Substitutions in a minibinder against the copper chaperone PCu(A)C

The target is PCu(A)C, a copper chaperone from Alphaproteobacteria.

Target sequence: MRRPLFLSALLAAAAPLLAAPPPPVSPGWDRTKPHASAAWVRLNPVPGRPSAGYLTLTGGGQPDRLTGATAPGVRIELHSMSMAGGVMKMEKLDALPLPAGATAAFAPGGKHLMIFGLTAGAKSLPITLVFASGAKVTVPAEVRAAGGDQASHH

The site spans strands bearing Trp40, Arg42, Arg144 and several methionines, along with loops that include Pro45, Val46, Arg49, Gly86 and Pro108. The binder is a helical miniprotein of 69 residues.

Starting binder sequence: MLEKLKKLFEEAEEGKGIYDDEKVEEVRKEFKIIMKEYEKNPEKYSGEEFLLTFTQVAILLWSYEKKKQ

Folding the sequences together gives this model.
């Protein structure tokens, strides 16, 4: 018995009323392994300040934990931002659980990759996500200028 | 509210991200007001531009606190 009606109700309860289903993984990817998609970085216009990276994770066939990320020439930390009672709290995460088949978002207002040392002029950053299982997933992240209107692809 | 957030971020850029303690407290106070409005009406403030700018100011304040430790 695999009727999705009950699963849809559970997903709706776990997500905001406005939530769309998670983006599909790219065709041809091995669904038994973790996957990352929609990766991009907002370049910090202030020299010496960290940039923020965003992406979507999709769990593979086994539960896992994201423990870190690497990229050439930079240091990356996992961070989460939350607000309660008028207080913003930003915390470094040592790991992020990623259950089998689950989706986890790094998105503005929530979780992000805190990226130290990224210099102006980079247009793409290959980010390697490192999992507790030993899995490594590399995704190209588009680097976007803070102004938003400047074309980072030129 | 988006305009106020943009002004806070622009002031940080003009100062090259360098604040004295008095300015940091001014920015923190204004950011707290914005946070309270966001908590009351998160659906009203779900736009990408708002959330990106909001996150940028939060990272700026976090960076300043880390530098002081």
């Amino acid at each position: 018995m695999r009727r999705p009606l009950f699963l849809s109700a559970l997903l709706a309860a776990a997500a905001p009323l406005l939530a769309a289903p998670p983006p599909p993984v790219s065709p041809g990817w091995d669904r038994t392994k973790p996957h990352a998609s929609a990766a991009w970085v907002r370049l910090n216009p202030v020299p010496g300040r960290p940039s923020a990276g965003y992406l979507t994770l999709t769990g593979g066939g086994q539960p896992d934990r994201l423990t870190g990320a690497t990229a050439p020439g930079v240091r990356i930390e996992l961070h989460s931002m939350s607000m309660a009672g008028g207080v913003m709290k930003m915390e470094k995460l040592d790991a992020l659980p990623l259950p089998a088949g689950a989706t986890a978002a790094f998105a503005p207002g929530g979780k992000h990759l805190m990226i130290f040392g990224l210099t102006a002029g980079a247009k793409s950053l290959p980010i390697t996500l490192v999992f507790a299982s030993g899995a490594k997933v590399t995704v190209p992240a588009e680097v976007r200028a803070a102004g938003g209107d400047q074309a980072s692809h030129h | 509210m988006l305009e106020k957030l943009k002004k806070l971020f622009e002031e940080a850029e003009e100062g090259k991200g360098i604040y004295d303690d008095e300015k940091v407290e001014e920015v923190r106070k204004e950011f707290k007001i914005i946070m309270k409005e966001y908590e009351k009406n998160p659906e009203k403030y779900s736009g990408e531009e708002f959330l990106l700018t909001f996150t940028q100011v939060a990272i700026l304040l976090w960076s300043y606190e880390k530098k002081k430790q």

All structures and binding effects here are inferred by computation, and none has been measured. Each candidate is made from the running best, initially the starting binder, and compared with it. Substitutions are always in the binder.

1. Q: What happens with valine in place of Glu13, a first-helix residue that rests against target Pro45?
A: Predicted binding is greatly improved. Val13 contacts target Val46, as does binder Leu60, and binder Ser63 gains a backbone hydrogen bond with target Arg49. A small nonpolar side chain probably suits this hydrophobic stretch of loop better than a charged one. Val13 is carried forward.

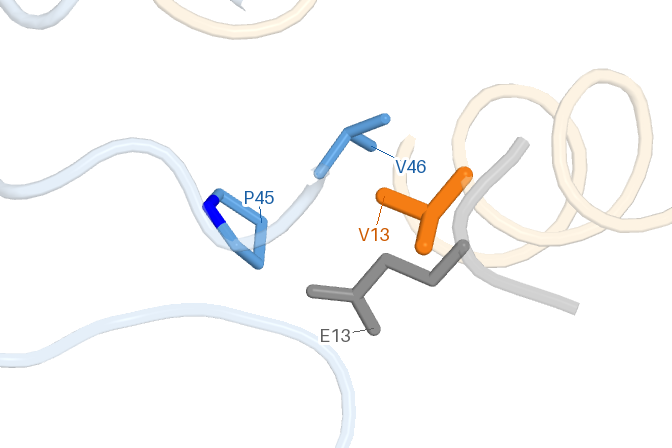
Valine (orange) in place of Glu13 (gray), with target Pro45 and Val46 (blue). Throughout, dashed lines are the polar contacts of just the one model drawn; a bond that most other predictions lack is treated as absent in the text.

2. Q: What about tryptophan in place of Gln56 and threonine in place of Leu60? On the third helix, Gln56 touches target Arg42, while Leu60 touches target Val46 and Arg49.
A: The pair is predicted to be damaging. Trp56 reaches target Arg42, Leu43, Asn44, Ser51 and Ala146, but Thr60 keeps only Arg49, and binder Ser63 loses its hydrogen bond. These losses may outweigh the ring's wider reach, though neither substitution is tested alone.

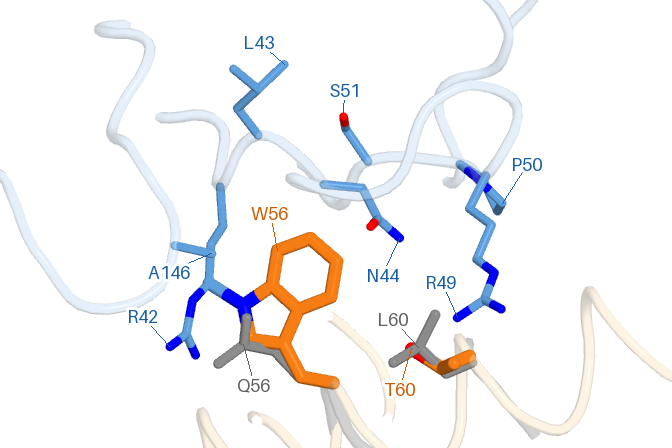
Tryptophan in place of Gln56 and threonine in place of Leu60, near target Arg42, Asn44 and Arg49.

3. Q: Binder Tyr38, on the second helix, lies against target Met83. How does valine in place of Tyr38 fare?
A: Predicted binding is essentially unchanged. Valine still reaches Met83, suggesting that this contact does not require an aromatic ring. The running best keeps tyrosine.

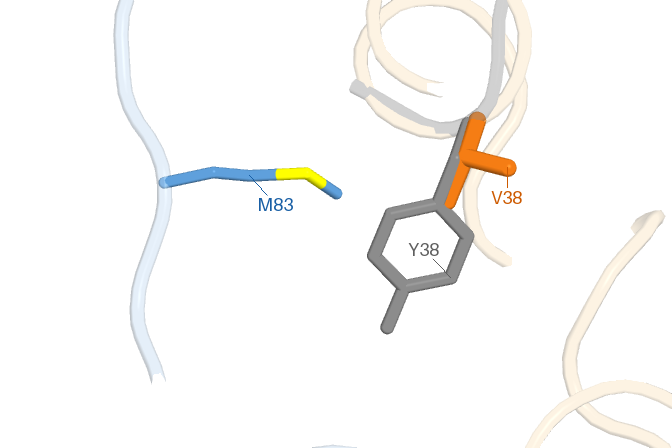
Valine in place of Tyr38, beside target Met83.

4. Q: What is the effect of lysine in place of Gln56, which sits against target Arg42?
A: Predicted binding is sharply reduced. Lys56 forms a salt bridge with target Asp149, but it also brings a positive charge close to Arg42. Repulsion there probably costs more than the new ion pair returns.

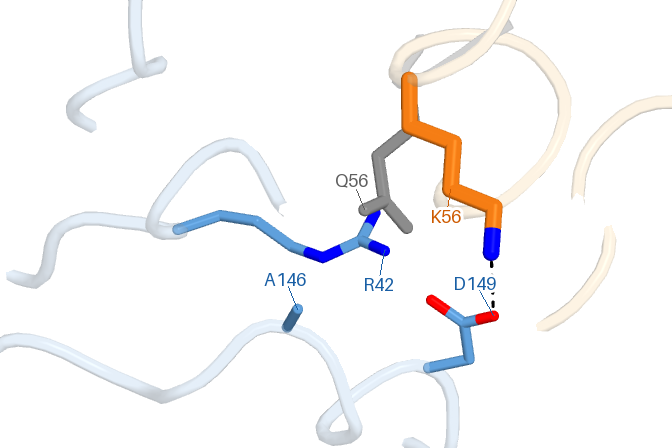
Lysine in place of Gln56, with target Arg42, Ala146 and Asp149.

5. Q: Binder Lys66 has no lasting contact with the target. What does arginine in place of Lys66 do?
A: This substitution is predicted to be damaging. Arginine finds no stable partner either, and binder Tyr64 loses contact with target Arg49. The contacts at position 66 do not explain the result.

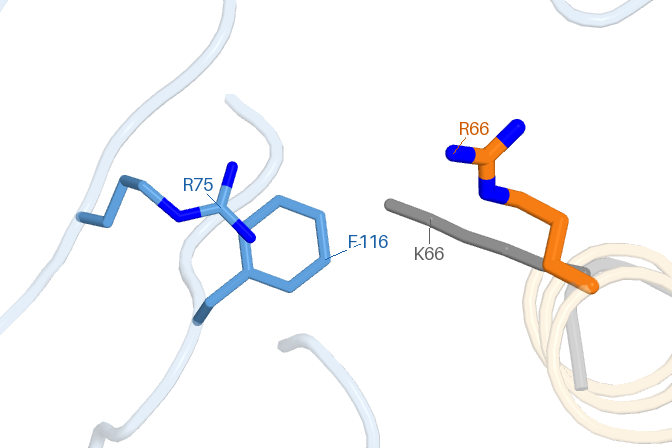
Arginine in place of Lys66, with target Arg75 and Phe116.

6. Q: How does the binder respond to methionine in place of Lys32, a second-helix residue touching target Gly86?
A: Predicted binding is reduced. Met32 only grazes Gly86, and binder Glu39 loses contact with target Met83. The helix may sit less snugly here, with little nonpolar surface available to the new methionine.

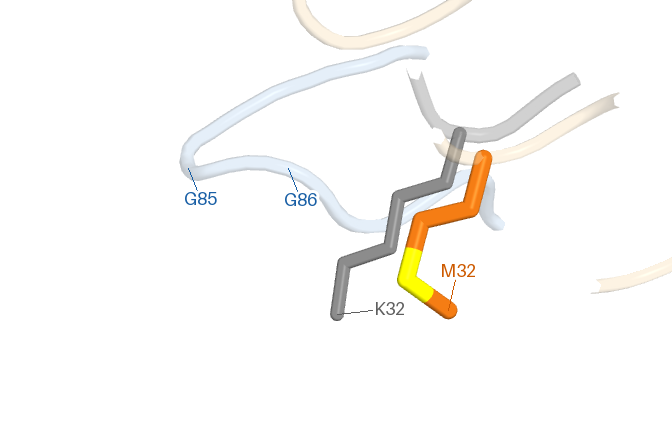
Methionine in place of Lys32, near target Gly85 and Gly86.

7. Q: What follows from isoleucine in place of Glu39 together with tyrosine in place of Gln56? Glu39 touches target Met83 and hydrogen-bonds to the backbone of target Ala84, Gly85 and Gly86, while Gln56 contacts target Arg42.
A: The combination is predicted to be severely damaging. The candidate cannot be placed reliably on the target, so its contacts are unknown. Isoleucine cannot supply glutamate's side-chain hydrogen bonds, a plausible cause, but the tyrosine may also contribute.

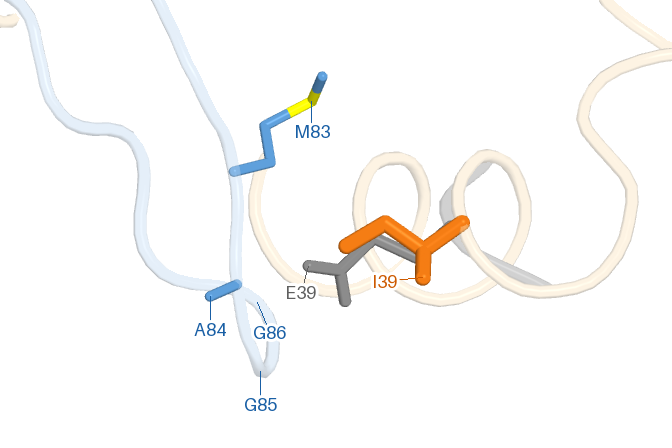
Isoleucine in place of Glu39, overlaid on the earlier design's pose, with target Met83 through Gly86.

8. Q: What about aspartate in place of Leu52 and methionine in place of Gln56? Leu52 lies against target Trp40, Arg42, Tyr54 and Pro108, and Gln56 also touches Arg42.
A: Predicted binding is improved. Asp52 gives up Tyr54, keeps the other partners and forms a salt bridge with Arg42. Met56 touches target Arg42 and Asn44. Elsewhere, binder Glu48 forms a salt bridge with target Arg144, and binder Ile59 gains target Pro50 and Met90. Complementary charge is a likely reason, although this candidate cannot separate the substitutions. Both are carried forward.

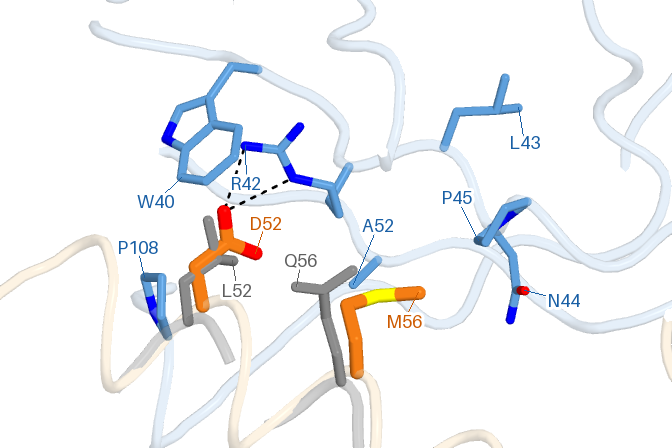
Aspartate in place of Leu52 and methionine in place of Gln56, with target Trp40, Arg42, Asn44 and Pro108.

9. Q: Binder Asp52 now pairs with target Arg42 and touches target Trp40 and Pro108. What happens with leucine in place of Asp52, leaving Met56 as it is?
A: Predicted binding is greatly reduced. Leucine regains target Tyr54 and makes a backbone hydrogen bond with Arg42, but the salt bridges to target Arg42 and Arg144 disappear. This isolates the aspartate's value and suggests that charge pairing matters more here than added nonpolar contact.

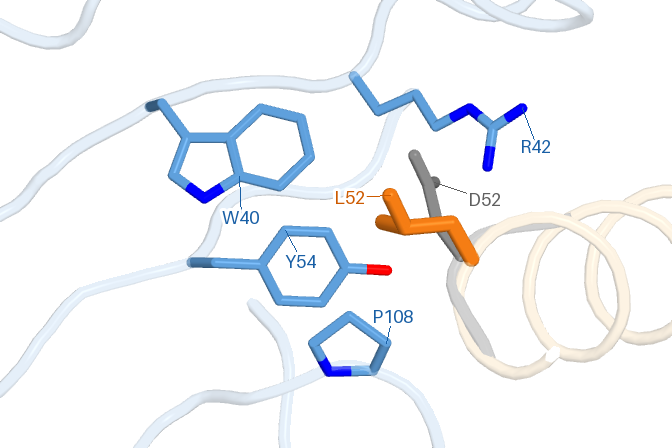
Leucine in place of Asp52, among target Trp40, Arg42, Tyr54 and Pro108.

10. Q: How does a candidate fare with glutamate in place of Tyr38 and phenylalanine in place of Asp52? Tyr38 contacts target Met83, and Asp52 pairs with target Arg42.
A: Together they are predicted to be highly damaging, and no dependable bound arrangement emerges. Removing the charge at position 52 could account for this, as with leucine, but the glutamate's share is unknown.

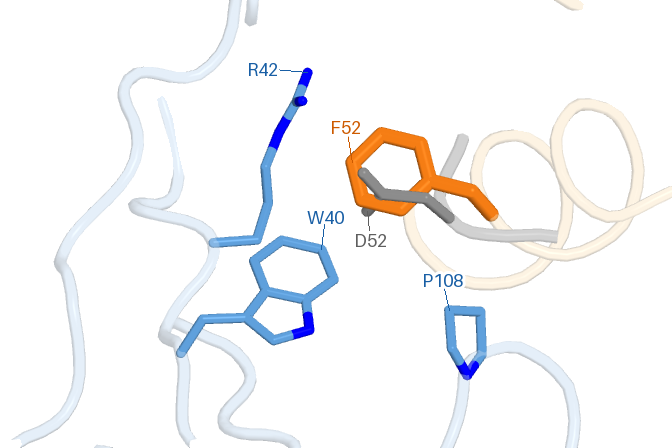
Phenylalanine in place of Asp52, with target Trp40, Arg42 and Pro108.

11. Q: What comes of tyrosine in place of Met35 and phenylalanine in place of Trp62? Met35 touches target Met83 and Met88, while Trp62 covers target His79, Met90, Met114 and Phe116.
A: Predicted binding is reduced. Tyr35 keeps the same partners, but Phe62 no longer reaches Phe116. Gains elsewhere, including a salt bridge from binder Glu65 to target Arg49, do not compensate. The smaller ring may cover this patch less well, though Tyr35 could share responsibility.

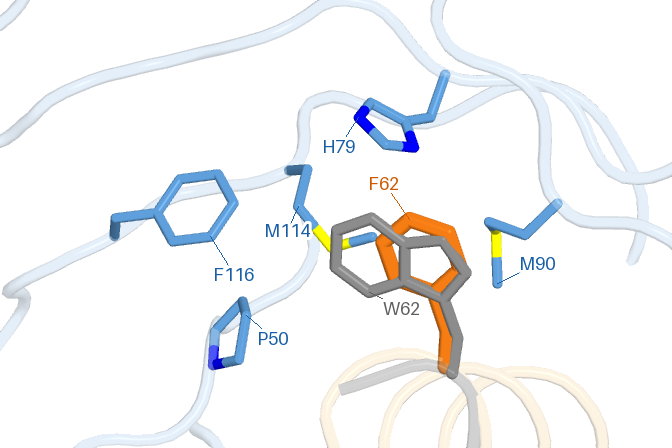
Phenylalanine in place of Trp62, with target His79, Met90, Met114 and Phe116.

12. Q: What does asparagine in place of Asp52 do, where aspartate meets target Trp40, Arg42 and Pro108?
A: It is predicted to be damaging. Asn52 stays against Trp40 and Pro108 but loses Arg42, including the salt bridge. Because asparagine is similar in shape and neutral, the comparison points to the negative charge as the useful feature.

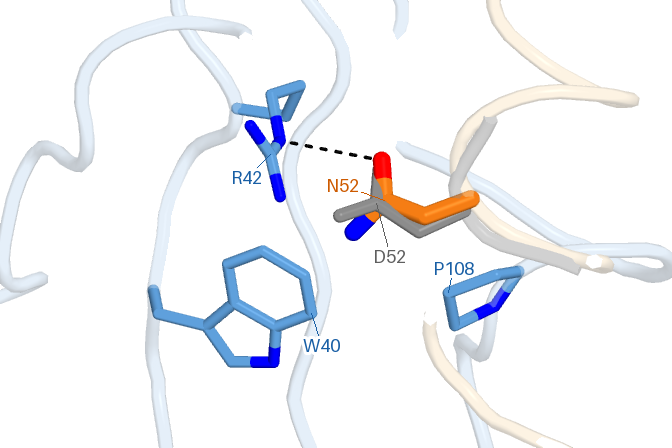
Asparagine in place of Asp52, beside target Trp40, Arg42 and Pro108.

13. Q: Binder Phe54 rests on target Met81 and Met83. What is the effect of valine in place of Phe54?
A: Predicted binding is reduced. Valine scarcely reaches Met81 and misses Met83, while binder Asp52 loses target Trp40 and Pro108. Despite new contacts elsewhere, the short side chain probably leaves these methionines poorly covered.

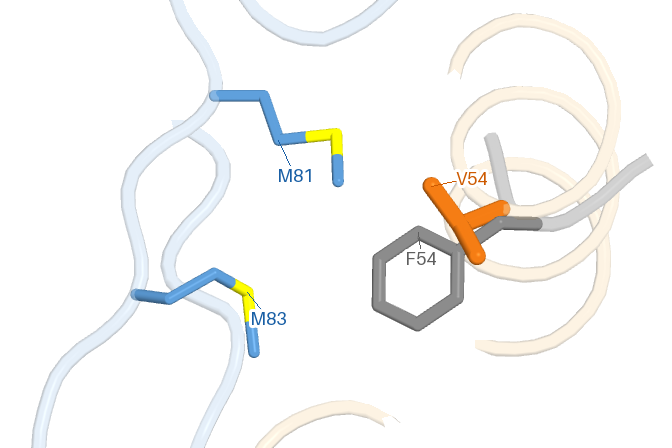
Valine in place of Phe54, with target Met81 and Met83.

14. Q: What about valine in place of Lys16, a first-helix residue that only brushes target Val46?
A: This substitution is predicted to be advantageous. Val16 settles against target Arg49, binder Leu60 gives up its contact with that arginine, and binder Ser63 gains a backbone hydrogen bond with it. Removing a positive charge near Arg49 while offering it a nonpolar surface may explain the gain. Val16 joins the running best.

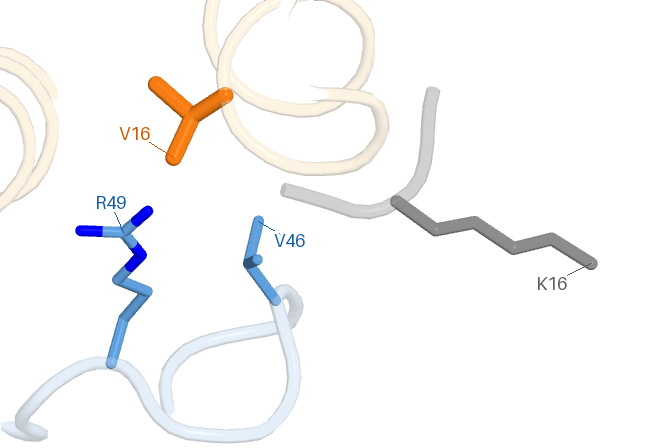
Valine in place of Lys16, with the old binder overlaid on the new pose, near target Val46 and Arg49.

15. Q: How does tryptophan in place of Phe54 compare, where phenylalanine contacts target Met81 and Met83?
A: Predicted binding is reduced. Tryptophan touches the same methionines, so the contacts offer no clear explanation. Its larger ring may simply fit less comfortably.

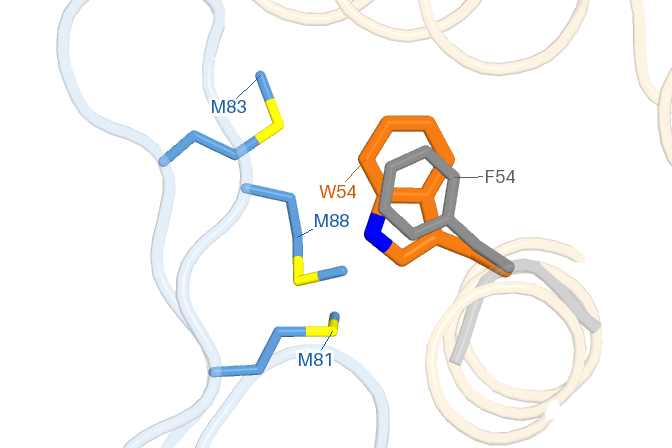
Tryptophan in place of Phe54, with target Met81, Met83 and Met88.

16. Q: Binder Thr55 hydrogen-bonds to the backbone of target Gly109. What happens with phenylalanine in place of Thr55?
A: The change is predicted to be damaging. The ring touches target Tyr54, Met81, Met90, Pro108, Gly109 and His112, but the hydrogen bond is gone. Binder Leu51 and Asp52 also lose target Pro108, and binder Phe54 loses target Met81. The bulky ring seems to gain its contacts at its neighbours' expense.

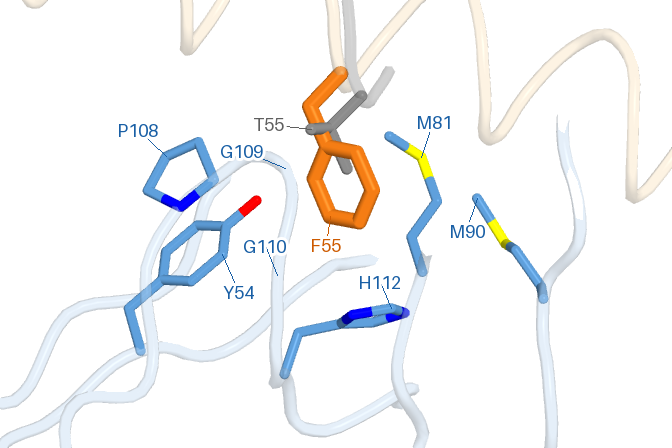
Phenylalanine in place of Thr55, among target Tyr54, Met81, Met90, Pro108, Gly109 and His112.

17. Q: What results from lysine in place of Leu51 and threonine in place of Ile59? Leu51 touches target Pro108, and Ile59 lies against target Pro50, Met90 and Met114.
A: For this pair, predicted binding is reduced. Lys51 retains Pro108, but Thr59 keeps only Met114, and the salt bridge from binder Glu48 to target Arg144 is lost. A smaller, polar residue probably suits the hydrophobic patch poorly, although the added positive charge could also matter.

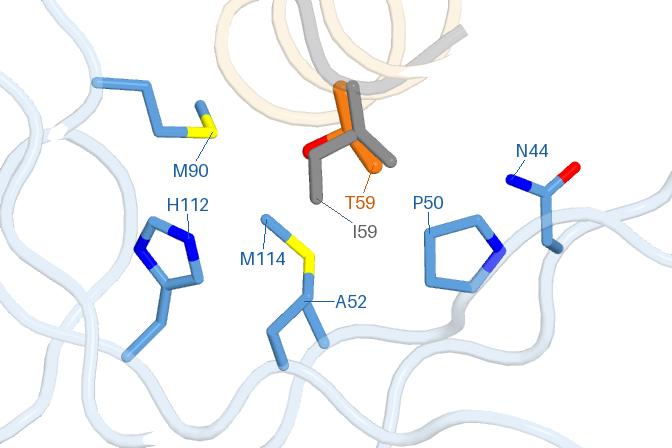
Threonine in place of Ile59, with target Pro50, Met90, His112 and Met114.

18. Q: What about lysine in place of Glu22 and glutamine in place of Met56? Glu22 has no persistent target partner, while Met56 touches target Arg42 and Asn44.
A: The pair is predicted to be tolerated, with little net change. Lys22 also lacks a partner, and Gln56 keeps only Arg42. Binder Phe9 gains target Gly147, while binder Glu48 loses its salt bridge and binder Asp52 loses some packing but stays paired with Arg42. Unless the substitutions offset each other, Met56 appears to add little over glutamine. The running best stays as it is.

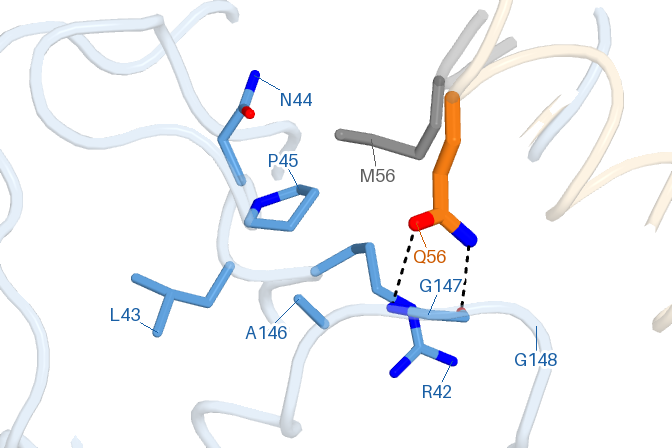
Glutamine in place of Met56, near target Arg42, Asn44 and Gly147.

The best design overall is candidate 14, which carries Val13, Val16, Asp52 and Met56. Its predicted binding is greatly improved over the start, and its interface is modelled with confidence.

Final binder sequence: MLEKLKKLFEEAVEGVGIYDDEKVEEVRKEFKIIMKEYEKNPEKYSGEEFLDTFTMVAILLWSYEKKKQ

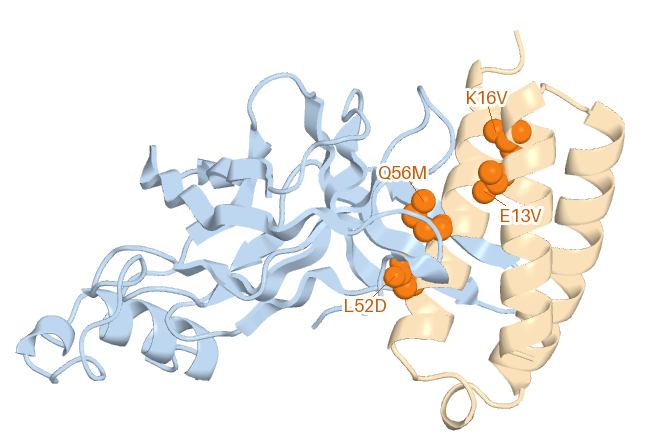
The final complex, with the target pale blue, the binder pale orange and side chains that differ from the start as orange spheres.

Against this target, the predictions favor small nonpolar side chains at binder positions 13 and 16, facing the target loop of Pro45, Val46 and Arg49. They also favor a negative charge at position 52 to pair with target Arg42, with a neutral methionine or glutamine nearby at 56.

Over the target's methionine-rich strands, the favored design keeps hydrophobic side chains. Phenylalanine does better at binder position 54 than valine or tryptophan, while 38 accepts tyrosine or valine. Binder Met35, Ile59, Leu60 and Trp62 look worth retaining, though each is changed only alongside another substitution. Binder Thr55 and, less certainly, Glu39 appear valuable for their hydrogen bonds to the target backbone.

The predictions argue against a positive charge at binder position 56, a neutral residue at 52, and a bulky ring at 55 that touches more of the target while disrupting the contacts around it.